# Tuning a minibinder against an N-acetyltransferase

The target is an N-acetyltransferase from Pararhodobacter marinus.

Target sequence: MTDDSLRPAAEALYLALKDDPFYAALEAVADRPDGPREAMLRYYLASMAEAERFGLLSLAPGKARGAAIWWLPQPPAIRDEKAVAQQAALQAAIGSRGRALYNRICAFMSDASADLTAQGDWYLSILGLHPDDQGQGLGRALIEPMIARADAEGAATYLETFVPRNHAFYRRLGYREAGAFTEPETDSRYSLMRRPAGG

Starting binder sequence: SDDDEEDEAFAKFLLRVLERARELVEEAGSSDAPELLRAIDEMIEKVRRGESPRSSLAKQLKEITSESLFEVVLEAYREVAAE

A model of the two together, with the target as the first chain:
């Protein structure tokens, strides 16, 4: 997809995730000439482009604005290519300080999840809807088809969330808290929620 | 074994990338060239000692905080990967 076609979804993600401790921390340190908002929009655009190449991207249906980004298990060569591409995209989008912070937070979260997830698990990396499109069941519509596909393939899925009010949403979809942690860069609490294959 | 062959092939690839990065720094001749060459030579030495060869490039990129070093290693990677 072209950059123009994904821009509304990127703007929706920005607004939806603006107060999430992880994305707020990245925005606070993003050091690009056109300012932190544009840096974060580039980050969301790059993340969606990465999903089209190396993962799965779902866009909100109809005129709604929002996206879900999934990472699935991949062969080692593809994972290595993705990791290098991701570092390049992070540097270009949010600068060296943003990239370094992203790497430290994700290293902590990866270590924390290692004993709670399996190598075959699917990872819901980003989910957001424009505020005007929330409260209409569209979050479920965004992720339920991929959950059903994961079930058909015998795969569990998992996510991290810093937002306690989202627990009920994920629990209704069959997710249960597998662990909870304090992320040291943001000093913020988050839950790892996991859904076994078949719910 | 297959793992040993993959580790050796990746180490060879990574050395080609780092050696190319060294050439790019020498060609550019910037004021920070001595620092960049020193950092690249340290990375080369780690690879030659057999330290973390399989996931080494991505891990090394994540550890690079210098923008100049990051950009030159990334540029070298793109050139070598395109061969």
């Amino acid at each position: 997809m072209t950059d123009d076609s994904l821009r509304p979804a990127a703007e929706a993600l920005y607004l939806a995730l603006k107060d999430d401790p992880f994305y707020a921390a990245l925005e606070a340190v993003a050091d690009r000439p056109d300012g932190p908002r544009e840096a974060m929009l580039r980050y969301y655009l790059a993340s969606m482009a990465e999903a089209e190449r190396f993962g799965l991207l779902s866009l909100a249906p109809g005129k709604a604005r929002g996206a879900a980004i999934w990472w699935l298990p991949q062969p080692p060569a593809i994972r290595d290519e993705k990791a290098v591409a991701q570092q390049a995209a992070l540097q270009a989008a949010i600068g060296s300080r943003g990239r370094a912070l992203y790497n430290r937070i994700c290293a902590f979260m990866s270590d924390a999840s290692a004993d709670l997830t399996a190598q075959g698990d699917w990872y819901l990396s980003i989910l957001g809807l424009h505020p005007d499109d929330q409260g209409q069941g569209l979050g479920r519509a965004l992720i339920e088809p991929m959950i059903a596909r994961a079930d058909a393939e015998g795969a569990a899925t998992y996510l991290e969330t810093f937002v306690p009010r989202n627990h009920a949403f994920y629990r209704r979809l069959g997710y249960r808290e597998a662990g909870a942690f304090t992320e040291p860069e943001t000093d913020s609490r988050y839950s790892l929620m996991r859904r076994p294959a078949g719910g | 074994s297959d793992d040993d062959e993959e580790d050796e092939a990746f180490a060879k690839f990574l050395l080609r990338v780092l050696e190319r990065a060294r050439e790019l720094v020498e060609e550019a001749g910037s004021s920070d060239a001595p620092e960049l060459l020193r950092a690249i030579d340290e990375m080369i030495e780690k690879v030659r000692r057999g330290e973390s060869p399989r996931s080494s490039l991505a891990k090394q990129l994540k550890e690079i905080t210098s923008e100049s070093l990051f950009e030159v290693v990334l540029e070298a990677y793109r050139e070598v990967a395109a061969e």

Every structure and binding outcome here comes from computation, and none has been measured.

1. Q: The starting binder is our first template, the best design so far and the one that receives the swaps. Its L57, in helix 3, rests against target V84, and its T65, in a loop, grazes target S96. Is L57F with T65A an upgrade? A: Yes, a predicted upgrade, and it becomes the template. F57 stays on V84, while A65 brushes target S96 and R99. Binder S56 and A58 gain hydrogen bonds to target D80, the latter through the backbone, and binder L61 now reaches target Q87. The larger ring may seat helix 3 better, though this design cannot separate the two swaps.

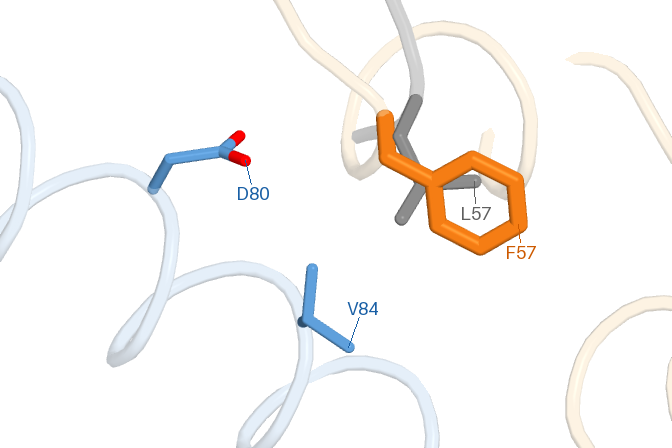
L57F beside target D80 and V84, with the old side chain in gray, the new one in orange and target residues in blue. Only one of the repeated predictions is pictured each time, with dashes for its possible hydrogen bonds; only those that persist from model to model count as bonds in the text.

2. Q: Binder R38 in helix 2 and E71 in helix 4 have no lasting contact with the target. Suppose R38A and E71L were present. Would this be a poorer binder? A: No, it is predicted to be a better one, and both swaps join the template. Neither new residue settles against the target, but binder A65 gains a backbone hydrogen bond to target S96. Alanine and leucine both suit helices, so the benefit may come through the binder's own fold.

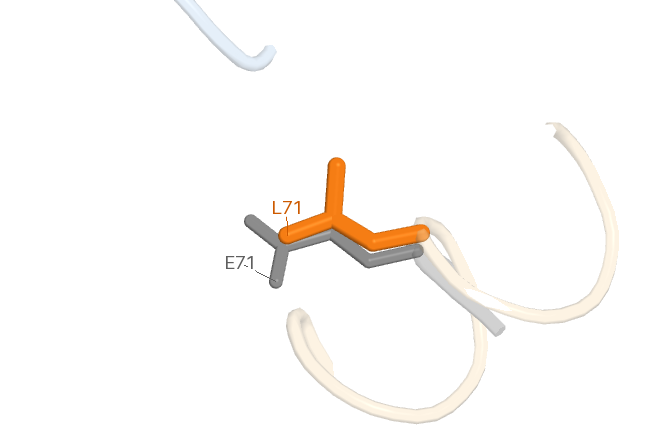
E71L, with no target residue near enough to draw.

3. Q: Binder I64, in the loop after helix 3, makes a backbone hydrogen bond to target R99, and L74 in helix 4 leans on target A88. Would a design with I64Q and L74Y beat the template? A: Probably not; it is predicted to fall far short. Q64 keeps the bond to R99, and Y74 covers target V84 as well as A88. However, the backbone hydrogen bonds from binder F57 to target D80 and from binder A65 to target S96 disappear. One or both swaps may shift how the binder sits.

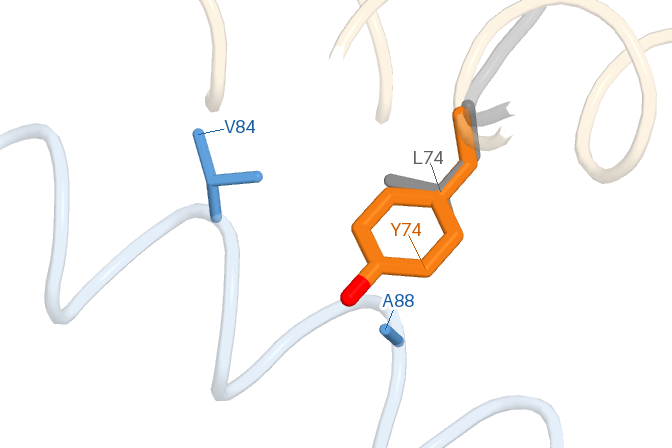
L74Y next to target V84 and A88.

4. Q: Binder Q60 lies in helix 3 and makes no consistent contact with the target. Is Q60I harmful or helpful to the complex? A: Helpful, by the prediction, so I60 enters the template. It stays clear of the target too, and the contacts do not explain the gain. A hydrophobic side chain here might steady the helix that carries F57 and L61.

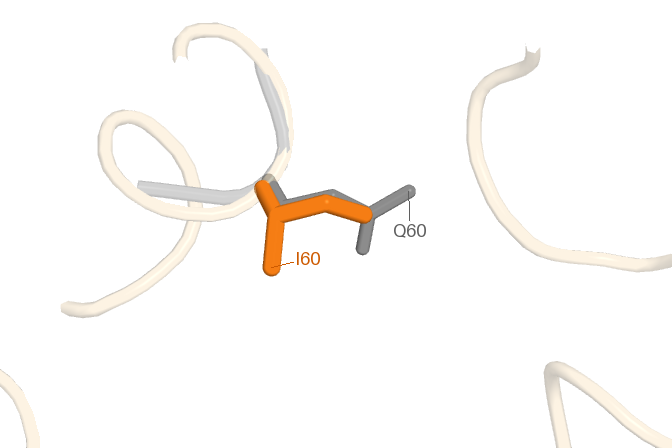
Q60I, with no target residue within drawing distance.

5. Q: Binder F70, in helix 4, nestles among target Q87, A88, Q91 and R99. With F70D, does the binder become less sticky? A: Yes, far less sticky in the prediction, and the template stands. The binder no longer has a reliable modelled position on the target. Aspartate might seem a good partner for R99, but it gives up a broad nonpolar ring and probably leaves a charge where that ring used to fit.

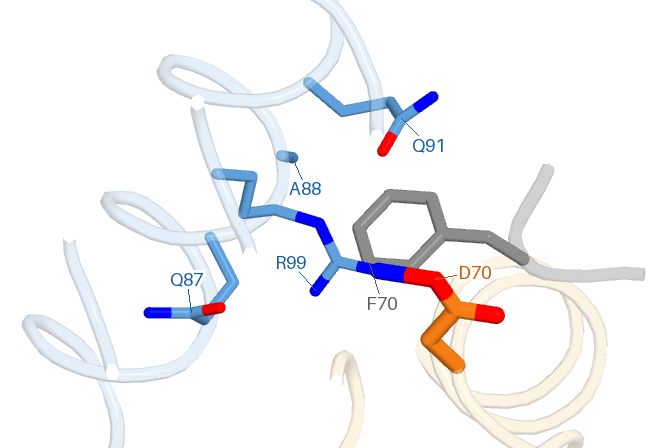
F70D with target Q87, A88, Q91 and R99.

6. Q: Binder L61, in helix 3, lies against target V84 and Q87 and makes a backbone hydrogen bond to target R99. Binder E67, in helix 4, forms a salt bridge with target R32 and a hydrogen bond with target Q91. Is L61Y with E67D an upgrade? A: No, a large predicted downgrade, so neither is kept. No convincing bound arrangement emerges. Tyrosine may crowd the leucine's space, and the shorter aspartate may not reach the glutamate's partners. Either could be responsible.

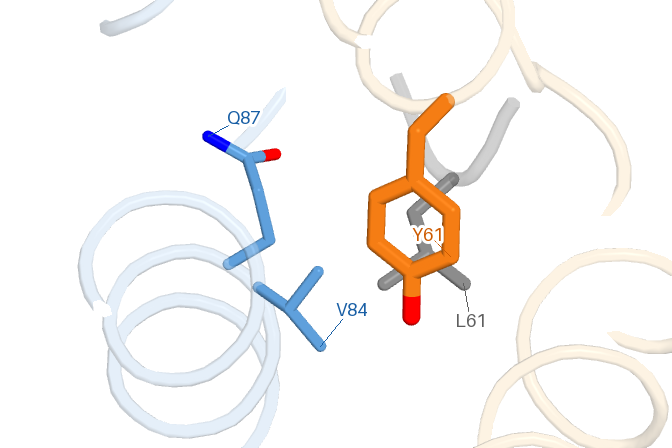
L61Y beside target V84 and Q87.

7. Q: Binder F70 is still surrounded by target Q87, A88, Q91 and R99. Suppose F70Y were present. Would this be a poorer binder? A: Yes, it is expected to be much poorer, and F70 stays. Adding just a hydroxyl leaves the binder's placement uncertain. Together with the aspartate result, this suggests a snug site with little tolerance for a polar group, even on an aromatic ring.

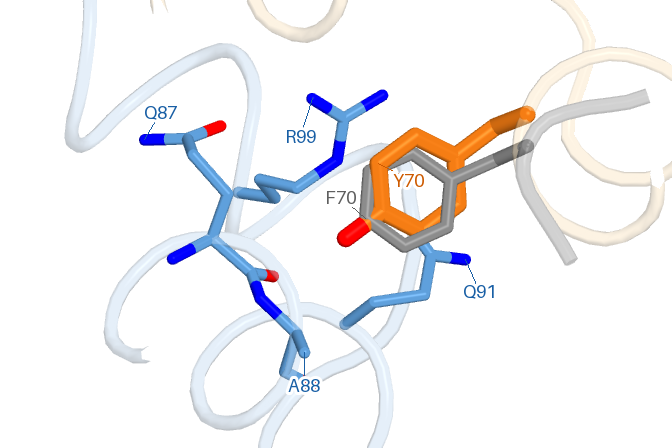
F70Y among target Q87, A88, Q91 and R99.

8. Q: In the template, binder F57 presses on target V84 and makes a backbone hydrogen bond to target D80. If F57Q were built, would it beat the template? A: Probably not; the prediction puts it far behind. Q57 only skims D80, and neighboring A58 loses both its bond to D80 and its contact with V84. Binder E67 picks up a backbone hydrogen bond to target S96, which does not make up the difference. Polar, flexible glutamine is likely a poor cover for valine, loosening this end of helix 3.

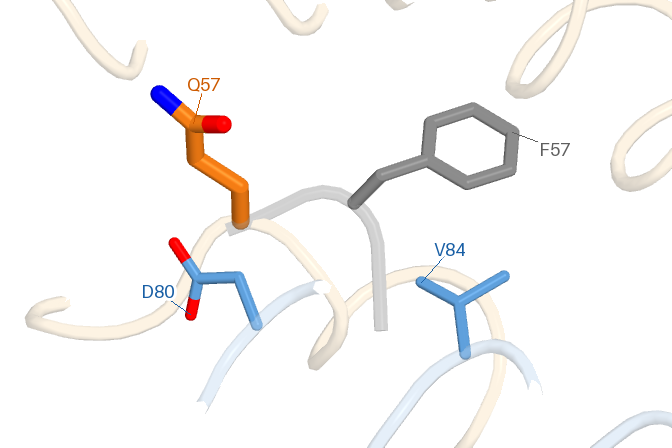
F57Q near target D80 and V84.

9. Q: Binder F57 and A58 both touch target V84 and make backbone hydrogen bonds to target D80, and A58 also meets target A83. Is F57I with A58G harmful or helpful? A: Harmful, as computed, and the template is unchanged. I57 keeps the same partners. G58 holds on to D80 but no longer touches A83 or V84, and binder A65 loses its bond to target S96. Glycine removes a well-placed methyl group and tends to weaken helices, though the smaller, branched isoleucine may share the blame.

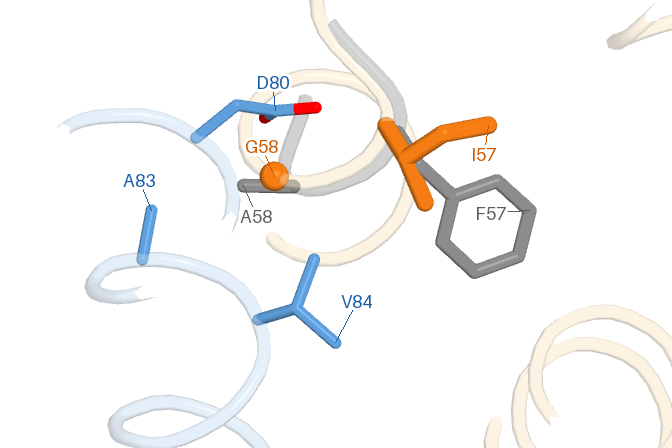
F57I and A58G with target D80, A83 and V84.

10. Q: Binder L74 rests on target A88. With L74Y alone, does the binder become less sticky? A: No, it is predicted to be about equally sticky, so the template keeps L74. Tyrosine again spans target V84 and A88, so there seems to be room for it, but the added contact brings no clear gain. This points to I64Q, alone or in combination, as the trouble in design 3.

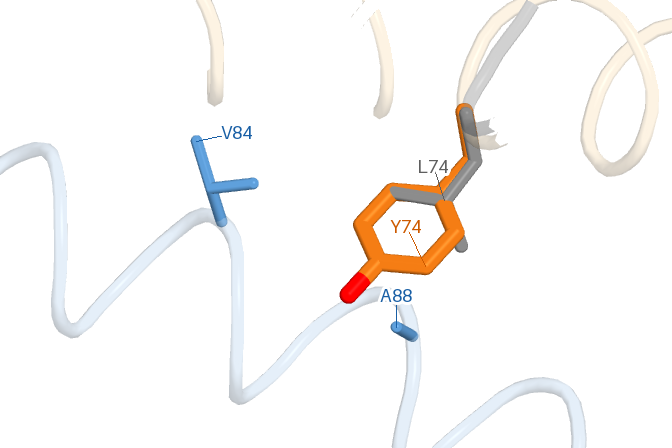
L74Y alongside target V84 and A88.

11. Q: Binder E67 pairs with the charge of target R32 and hydrogen-bonds to target Q91. Is E67S an upgrade? A: No, a steep predicted downgrade, and it is dropped. The model cannot place the binder with any assurance. Serine is polar but short and uncharged, so it cannot form the salt bridge and probably cannot reach Q91.

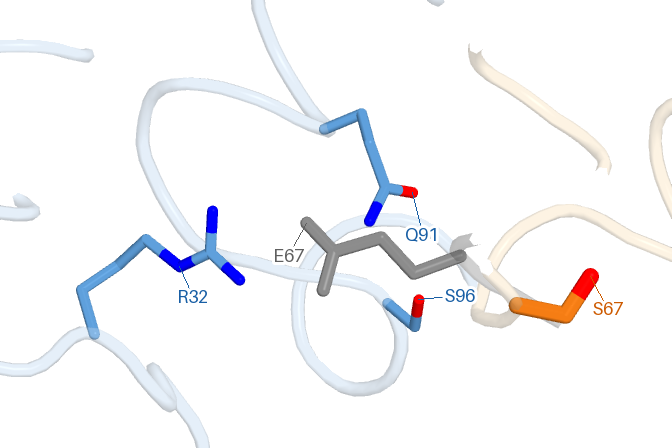
E67S laid onto the template's pose, with target R32, Q91 and S96.

12. Q: Along helix 4, binder F70 contacts target Q87, A88, Q91 and R99, while binder Y77 touches target V84. Suppose F70Y and Y77Q were present. Would this be a poorer binder? A: Yes, a far poorer one by prediction, and both swaps are set aside. The bound arrangement is again unresolved. F70Y does this by itself, so we learn little about Y77Q, except that it offers no rescue.

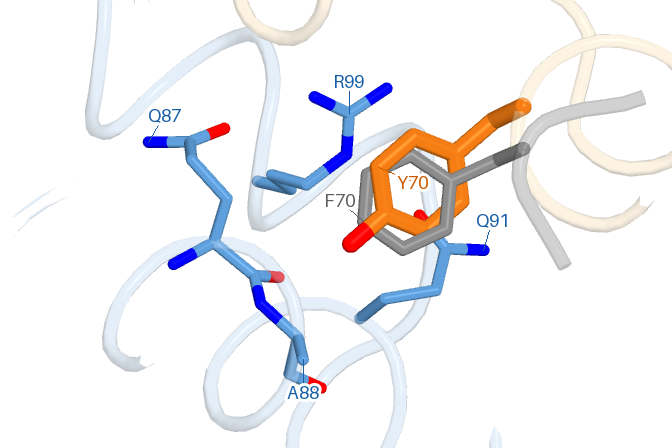
F70Y amid target Q87, A88, Q91 and R99.

13. Q: Binder F57 engages target D80 and V84, and K62, further along helix 3, lies against target Q87 and N103. Would a design with F57L and K62V beat the template? A: Probably not; it is expected to trail by a wide margin. L57 still touches V84, and V62 still touches Q87 and N103, but binder positions 57 and 58 lose their backbone hydrogen bonds to D80. Leucine may seat the helix less well, and valine is a weaker helix former than lysine and a poorer match for polar neighbors. This design does not separate those effects.

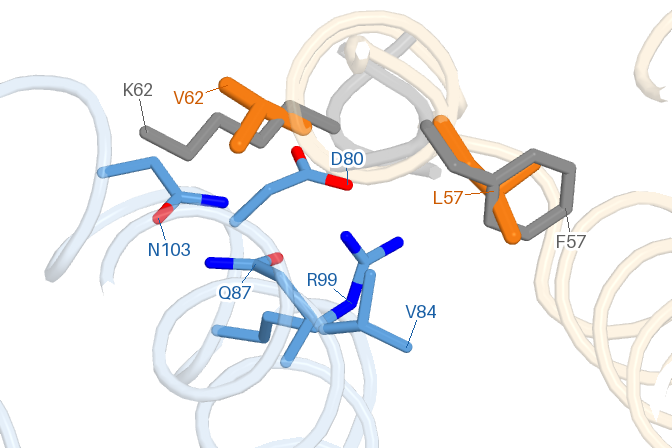
F57L and K62V with target D80, V84, Q87, R99 and N103.

14. Q: Binder E67 has its salt bridge to target R32 and its hydrogen bond to target Q91. Is E67L harmful or helpful? A: Very harmful in the prediction, so glutamate remains. No dependable docking is found. Leucine has more bulk than serine, but its side chain can make neither interaction. With the serine and aspartate designs, this suggests that the position needs a negative charge, and perhaps glutamate's reach too.

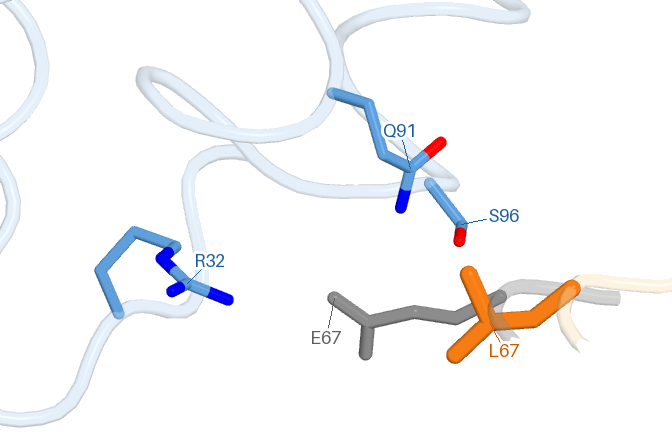
E67L near target R32, Q91 and S96.

15. Q: Binder L61 sits on target V84 and Q87 with a backbone bond to target R99, and binder E67 links to target R32 and Q91. With L61D and E67F, does the binder become less sticky? A: Yes, much less sticky as modelled, and the template holds. Where the binder would sit is unclear. Aspartate would put a charge against V84, and phenylalanine removes the charge facing R32. Since replacing E67 alone can be this damaging, the cost of L61D is unknown.

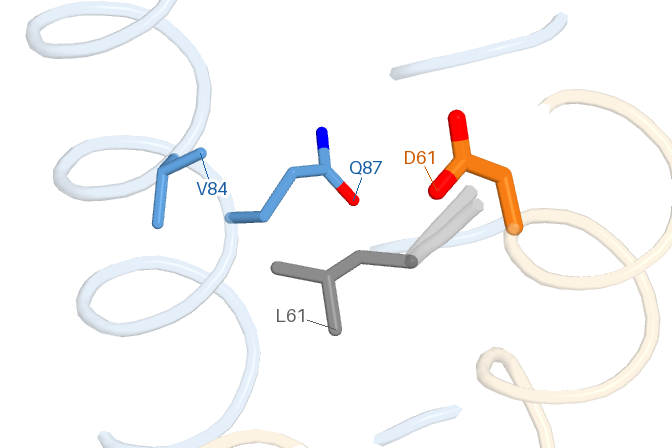
L61D laid onto the template's pose, beside target V84 and Q87.

16. Q: Binder I64 contacts the target through a backbone hydrogen bond to R99. Is I64E an upgrade? A: No, a major predicted downgrade, and I64 is retained. E64 preserves that bond, but binder A65 loses its bond to target S96, and binder E67 loses its salt bridge to target R32. The design with glutamine here also lost the S96 bond. The likely lesson is that isoleucine braces the loop within the binder, holding its neighbors in position.

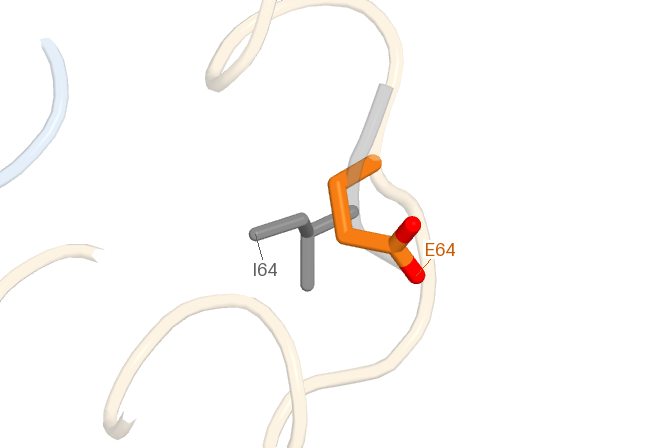
I64E, with no target residue close enough to show.

17. Q: Binder F57 covers target V84 and makes a backbone hydrogen bond to target D80. Suppose F57L alone were present. Would this be a poorer binder? A: Yes, a poorer one by prediction, so F57 stays. Leucine still meets V84, but binder S56, L57 and A58 all lack their hydrogen bonds to D80. This supports a role for phenylalanine in the gain of design 1, probably by aligning the start of helix 3. The drop is smaller than in design 13, suggesting that K62V added a cost there.

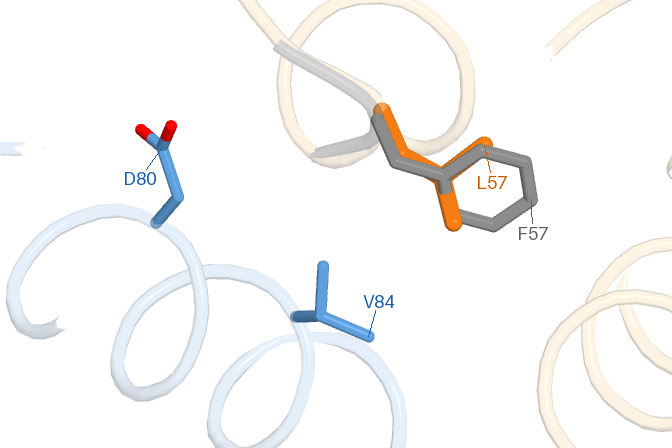
F57L next to target D80 and V84.

The best design overall is design 4, which carries R38A, L57F, Q60I, T65A and E71L. It is predicted to bind far better than the starting binder, and its interface is modelled with confidence.

Final binder sequence: SDDDEEDEAFAKFLLRVLERARELVEEAGSSDAPELLAAIDEMIEKVRRGESPRSSFAKILKEIASESLFLVVLEAYREVAAE

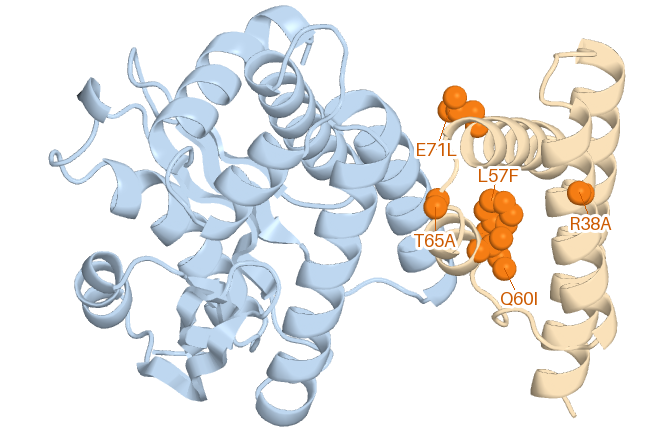
The final complex, with the target in pale blue, the binder in pale orange and the side chains that differ from the start as orange spheres.

For this target, the predictions favor nonpolar cover over the helical patch formed by target A83, V84 and A88. Phenylalanine does best at binder position 57, where it appears to help binder S56 through A58 hydrogen-bond to target D80. At binder position 70, phenylalanine fits among target Q87, A88, Q91 and R99. Binder A58, L61, L74 and Y77 complete the cover, and K62 lies against target Q87 and N103. Position 74 accepts leucine or tyrosine, while 58, 61, 62 and 77 are only changed alongside other swaps, so their preferences are less certain.

Around that patch, the predictions favor glutamate at binder position 67 for target R32 and Q91, and isoleucine at 64, apparently supporting the loop whose backbone meets target R99 and S96. Swaps away from the contact surface, such as Q60I, can also improve predicted binding. The changes to avoid are polar groups at binder positions 64 and 70, smaller or polar side chains at 57, and loss of the glutamate at 67.